# A minibinder against an exosome protein from the TACK group

Target, the exosome protein: MKSETALTERGAVVSSKPPIGYIEVRVFAHATEDPEKVLTAIRNLLPVEVGEGVVFRKTQLSGHHGNPIVLFEVKLTDKHLLPAVLQKIGAGLTRFDKEQLGCDIKMHLEKRNLFLRFDKQSAFQGKARFSQNDPIHFKVHFKDKSFEEIVVFCSDARLLP

Starting binder: GEGEEEQELLQYYDVLFRIRDEAVNMTEEEVREILREKIGADKEEYINLIIELWRKFKKQAQQ

Backbone model:
Amino acid sequence: MKSETALTERGAVVSSKPPIGYIEVRVFAHATEDPEKVLTAIRNLLPVEVGEGVVFRKTQLSGHHGNPIVLFEVKLTDKHLLPAVLQKIGAGLTRFDKEQLGCDIKMHLEKRNLFLRFDKQSAFQGKARFSQNDPIHFKVHFKDKSFEEIVVFCSDARLLP
Amino acid sequence: GEGEEEQELLQYYDVLFRIRDEAVNMTEEEVREILREKIGADKEEYINLIIELWRKFKKQAQQ
Repeated sequence: MKSETALTERGAVVSSKPPIGYIEVRVFAHATEDPEKVLTAIRNLLPVEVGEGVVFRKTQLSGHHGNPIVLFEVKLTDKHLLPAVLQKIGAGLTRFDKEQLGCDIKMHLEKRNLFLRFDKQSAFQGKARFSQNDPIHFKVHFKDKSFEEIVVFCSDARLLP
Repeated sequence: GEGEEEQELLQYYDVLFRIRDEAVNMTEEEVREILREKIGADKEEYINLIIELWRKFKKQAQQ
């Protein structure tokens, strides 16, 4: 692992293994919502170069009383671009939301997955704000990272205060 | 009201999404048991709706 070659190359290697394996984004769109606005809200949370090429999977569901709801999903797999997704989110979060995430980060982490939930209306307006009420869901899957390494990664991405 | 029940359903969908990678390799009864444990055995009506989504996920995973 830390051979003399690896030590030298590790300090100089810019293309080490990508930290994030994929990001899944999902949202419900209710019959009373404009689906294009809901998708715009997702794209506003993404770097332009990432959001430009996304194609959403659309799944028709029935709500509790049979009302139509739509699930929109996309899985982002271009590993070289994925850290930029977190960096954009971190740059846009309020100090209050960063402090909240820092206080309860264990509740957002499960089996190398970081779960973040964003307010749809705020995202449509170009603002990243956490919400538990019918949010845009992000699942960030980390590869070969311990809990502590994921926390450091989040701090480096400015997701934490 | 119906808004409250809809919000409850949306929260219960999150249980499925958190286990999705594993759940697509499980049987329906294994998934139902996890859902009963996580959200309540008295929530069978909601569990049935979640299982409908899980069936779509399983079909997608086989393609």

All structures and binding outcomes here are computed by a model rather than measured.

## Along the binder's first helix

Were the binder to take on Q to L at position 7, R to N at position 18 and Q to E at position 60, the predicted result would be a loss of binding. E60 gains a salt bridge to the target's R57, but position 7 loses its hydrogen bond to the target's N133, and position 18 its salt bridge to the target's E110. The starting design remains the baseline.

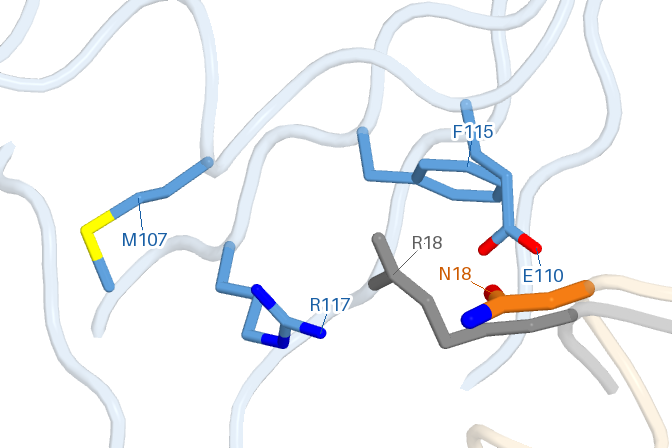
R to N at position 18 beside the target's E110, F115 and R117, with the old side chain gray, the new one orange and target residues blue. In every panel, a dashed line is a polar contact in that particular model; the text counts only contacts that most of the models share.

Next come E to R at position 2 and Y to K at position 13, and the predicted hold is far looser. The model cannot place this binder reliably. Y13 lies against the target's F28 in the baseline, and a charged lysine is probably a poor substitute there, though R2 may share the blame.

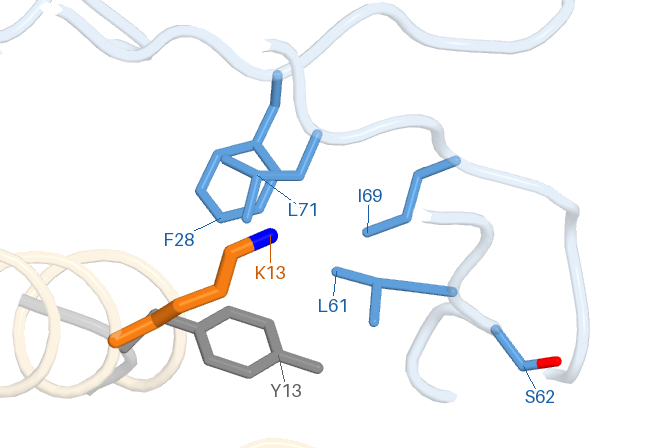
Y to K at position 13, overlaid on the baseline pose, near the target's F28, L61 and I69.

Our calculations indicate that E to T at position 2 with E to L at position 6 is roughly neutral for complex formation. T2 only grazes the target's H65. L6 gives up the glutamate's hydrogen bond to the backbone of the target's H64 and rests against the target's H30, perhaps an even trade. Neither change is kept.

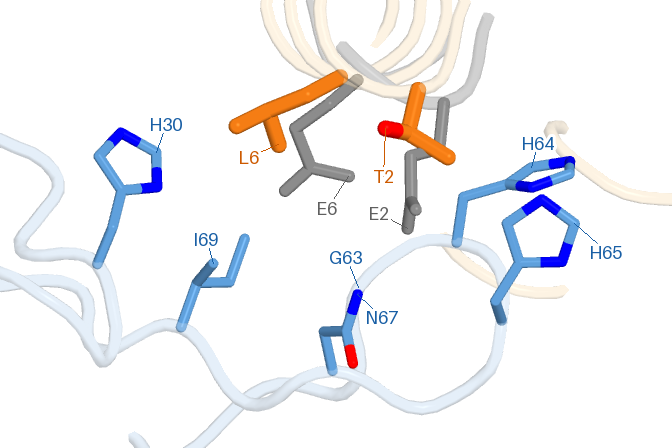
E to L at position 6 and E to T at position 2, with the target's H30, H64 and H65.

E to N at position 2 with E to Q at position 6 appears to boost predicted binding. N2 makes little contact, but Q6 hydrogen-bonds to the target's backbone at both H64 and N67. The amide can donate as well as accept hydrogen bonds, which may suit this loop. The binder's E52 also picks up a hydrogen bond to the target's S62. This variant becomes the baseline.

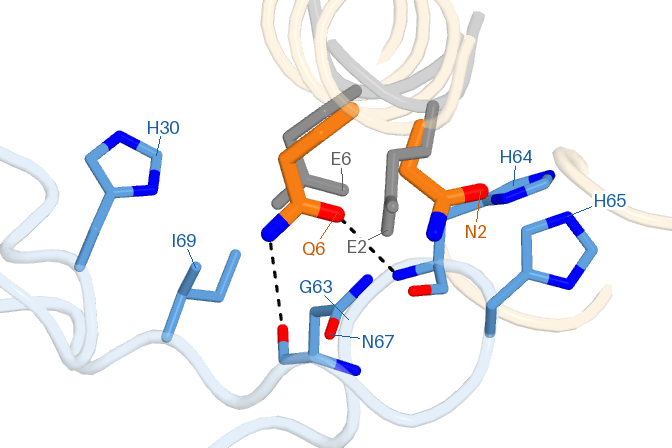
E to Q at position 6 and E to N at position 2, with the target's H64, H65 and N67.

## Both helices against the target's sheet

According to the model, R to I at position 18, L to N at position 49 and Q to E at position 60 sharply decrease binding. E60 again pairs with the target's R57, and position 18 again loses the target's E110. The polar N49 draws away from the target's G63 and H64, where leucine fits closely, and the binder's D14 loses its salt bridge to the target's R26. The baseline stands.

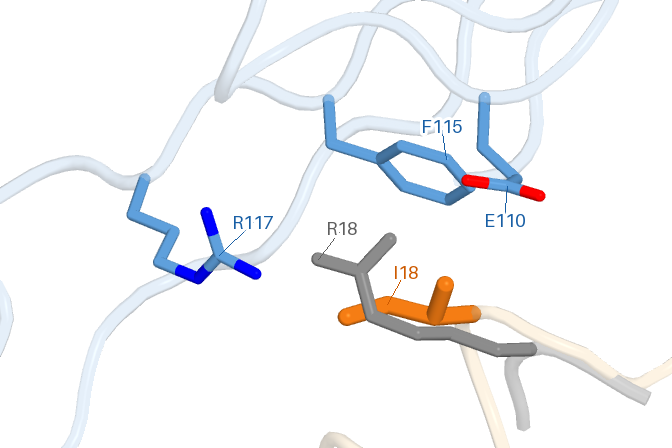
R to I at position 18, with the target's E110, F115 and R117.

With N to M at position 2, Q to R at position 6 and K to Y at position 56, the predicted result is improved binding. M2 settles against the target's H65. R6 trades the loop hydrogen bonds for contact with the target's H30 and a salt bridge to its D134. Y56 retains the lysine's contact with the target's T59 and hydrogen bond to its Q60 backbone, while the ring also covers the target's L61. Any of these could contribute, and all three enter the new baseline.

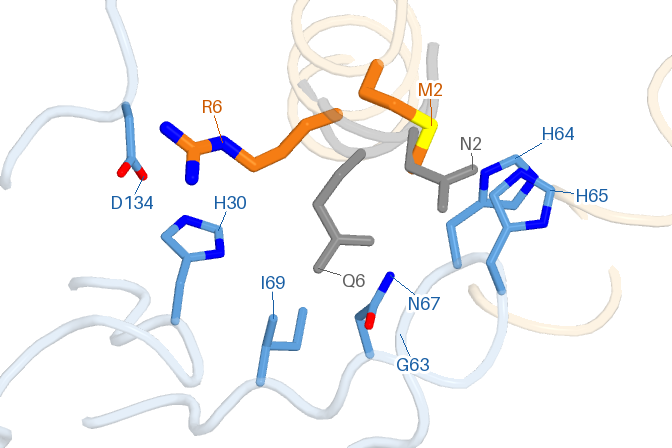
Q to R at position 6 and N to M at position 2, with the target's H30, H65 and D134.

The next changes are R to E at position 6 and F to L at position 17, and the computed hold is much looser. E6 still reaches the target's H30, but the charge reversal removes the salt bridge to its D134. L17 keeps the phenylalanine's partners, the target's R26 and L71, and adds its F28. The lost charge pair is the more visible cause, though the missing ring may matter too.

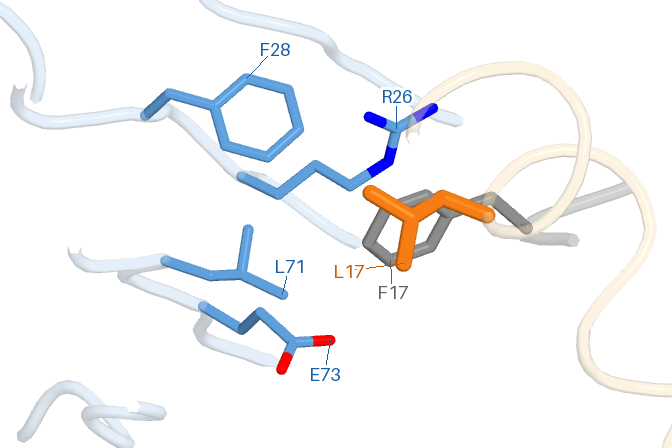
F to L at position 17, with the target's R26, F28 and L71.

## The third helix and the target's 62–65 loop

Our calculations indicate that E to D at position 22, Y to E at position 46 and E to L at position 52 strongly disfavor complex formation. No dependable arrangement emerges, so only baseline contacts can guide us. E22 is peripheral, but Y46 leans on the target's H64, and E52 hydrogen-bonds to the backbone and side chain of the target's S62, which a leucine side chain cannot do.

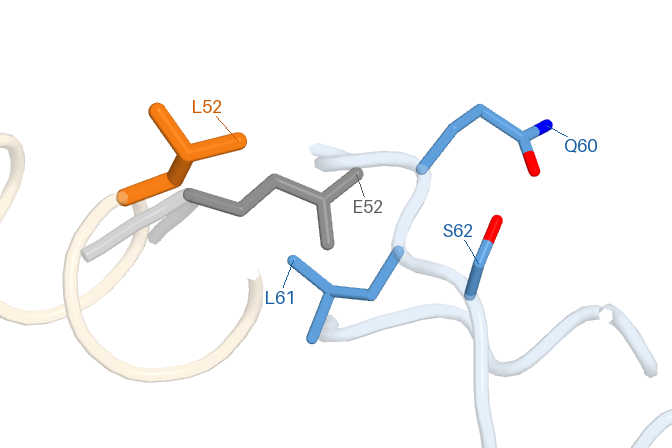
E to L at position 52, with the target's Q60, L61 and S62.

Combining R to N at position 20, E to G at position 22 and L to D at position 49 appears to compromise predicted binding severely. The binder's placement becomes uncertain. Asparagine cannot reproduce R20's salt bridge to the target's E73, glycine tends to destabilize helices, and aspartate puts a charge where leucine meets the target's G63 and H64. Each is a plausible cost.

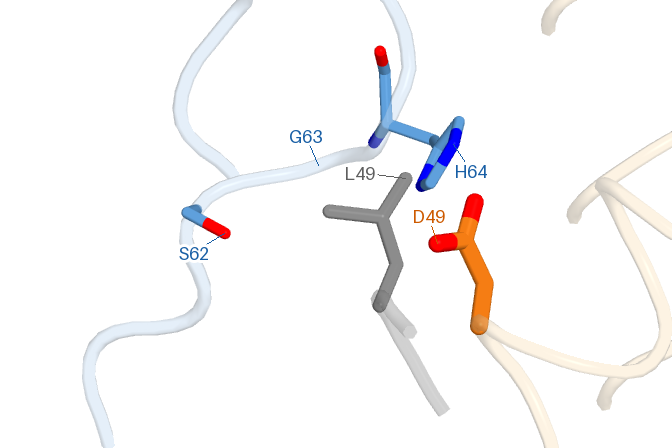
L to D at position 49, with the target's S62, G63 and H64.

## The nonpolar center and its polar rim

According to the model, L to I at position 10 with L to F at position 53 greatly decreases binding, leaving no trustworthy complex. In the baseline, L10 nestles against the target's F28, H30 and D134, and L53 against its L61 and L71. Both replacements are hydrophobic, so shape is the likely problem: isoleucine branches near the backbone, and phenylalanine needs more room.

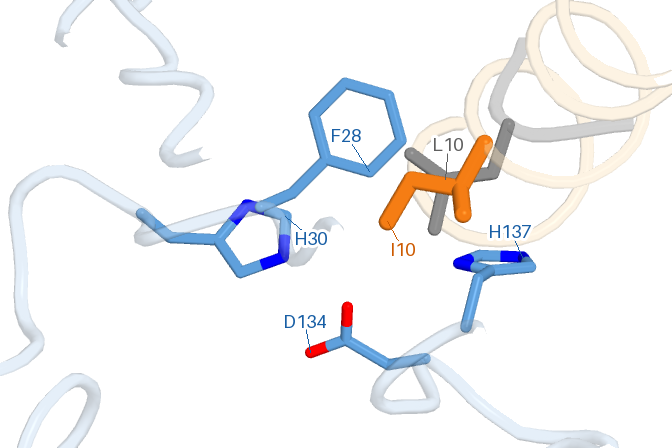
L to I at position 10, with the target's F28, H30 and D134.

Were the binder to take on D to T at position 14, E to D at position 45 and Y to D at position 56, we would expect a large loss of binding. The model settles on no clear complex. Threonine lacks the charge that pairs D14 with the target's R26 and R117, the shorter D45 may not reach the target's H64, and D56 has no ring to cover the target's L61.

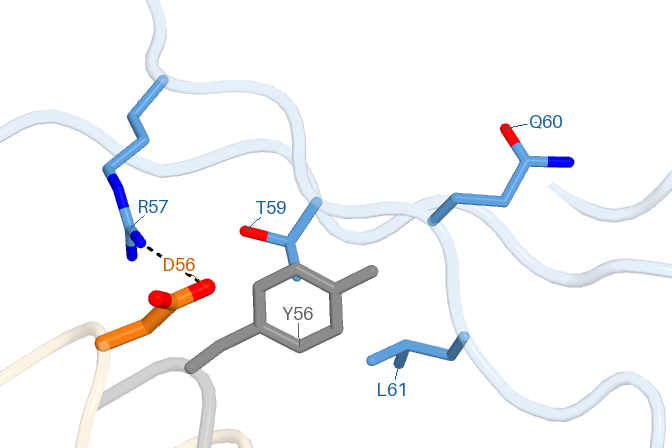
Y to D at position 56, with the target's T59, Q60 and L61.

For E to H at position 5 with F to A at position 57, the predicted hold is far looser, and the docking is unresolved. E5 normally lies against the target's H64 and hydrogen-bonds to its H65. The binder's F57 only brushes the target, so if its removal matters, it may be through support of the binder's own fold.

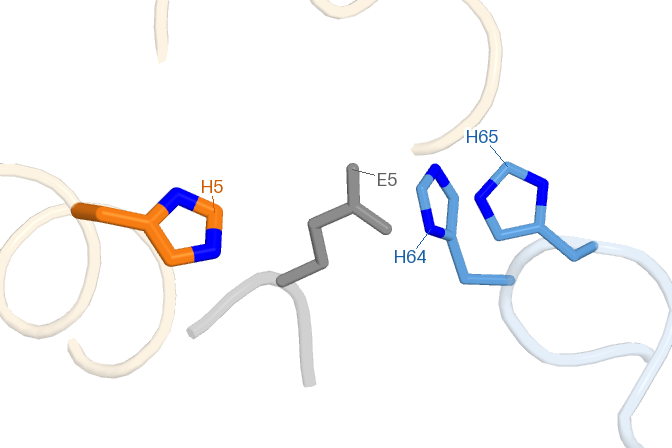
E to H at position 5, overlaid on the baseline pose, with the target's H64 and H65.

## The binder's aromatic side chains

Our calculations indicate that R to S at position 6 with F to Y at position 17 heavily disfavors the complex, whose geometry is left in doubt. Serine cannot form R6's salt bridge to the target's D134. Tyrosine adds a hydroxyl near the target's R26 and L71, where there may be no room for it.

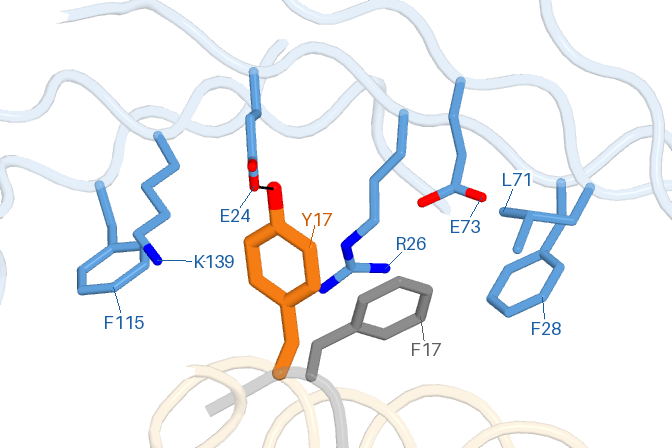
F to Y at position 17, with the target's R26, L71 and E73.

Making R to S at position 6, Y to V at position 13 and Y to S at position 56 appears to weaken predicted binding greatly. All three side chains shrink. S6 loses the target's D134, V13 keeps its F28 but loses L61 and I69, and S56 only skims its T59. Both tyrosine contacts with the target's L61 are gone, which probably leaves that patch poorly covered.

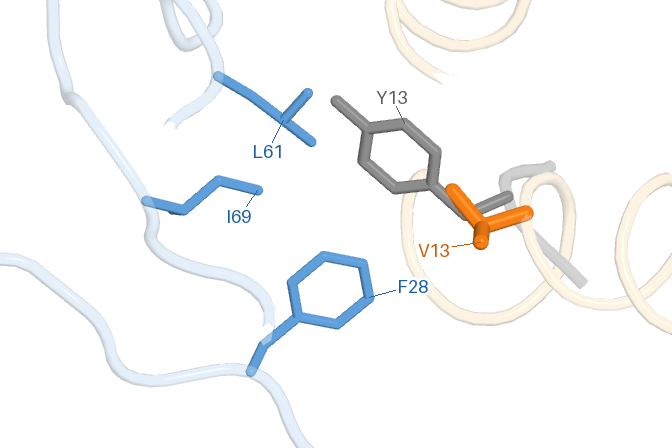
Y to V at position 13, with the target's F28, L61 and I69.

According to the model, R to Q at position 18 with Y to K at position 56 decreases binding by a wide margin. K56 keeps the hydrogen bond to the target's Q60 backbone but loses its L61. Q18 escapes the like charge of the target's R117 but forfeits the salt bridge to its E110. Every variant replacing R18 fares worse, suggesting that the bridge outweighs the repulsion, though none tests this alone.

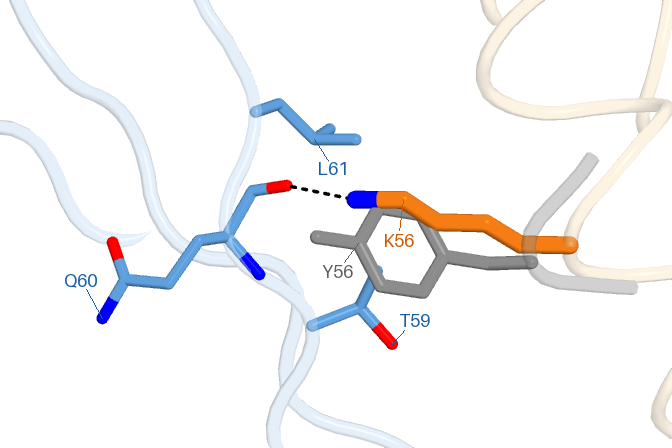
Y to K at position 56, with the target's T59, Q60 and L61.

With E to I at position 5 and Y to F at position 13, the predicted result is a large loss of binding. F13 keeps all the tyrosine's partners, so its contacts offer no explanation. I5 leaves the target's H64 and H65 for its H30 and I69, suggesting that the helix end shifts without its polar anchor.

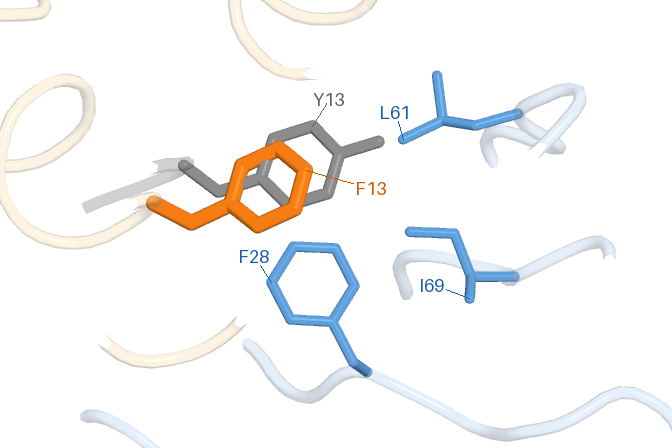
Y to F at position 13, with the target's F28, L61 and I69.

## What the target favors

The best design carries M2, R6 and Y56 in place of the starting E2, E6 and K56. Its interface is modelled with confidence, and its predicted binding is far better than the starting design's.

Final binder: GMGEERQELLQYYDVLFRIRDEAVNMTEEEVREILREKIGADKEEYINLIIELWRYFKKQAQQ

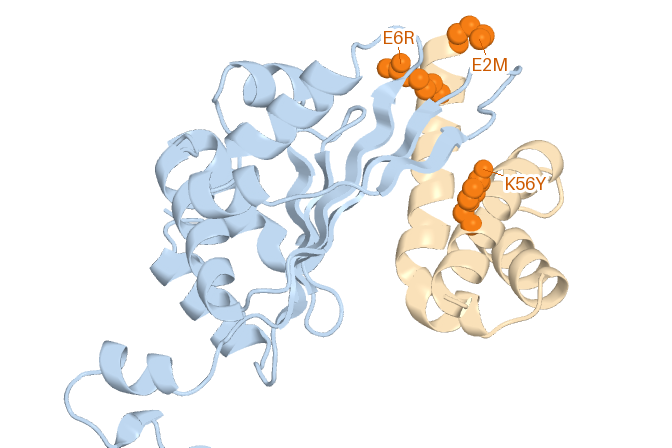
The whole final complex, with the target pale blue, the binder pale orange and side chains that differ from the start as orange spheres.

Because changes always come in groups, preferences at single positions are inferences. The predictions favor covering the target's F28, L61, I69 and L71 with closely fitted side chains: leucines at binder positions 10 and 53, tyrosines at 13 and 56, and phenylalanine at 17.

Around this center they favor complementary charges: the binder's R6 with the target's D134, D14 with R26 and R117, R18 with E110, and R20 with E73. The target's 62–65 loop is best served by hydrogen bonds from the binder's E5, E45 and E52, and by packing from M2, Y46 and L49.

The predictions argue against shrinking the tyrosines, making position 49 polar, or trading established salt bridges for a new one at position 60. Even conservative swaps in the nonpolar center call for caution.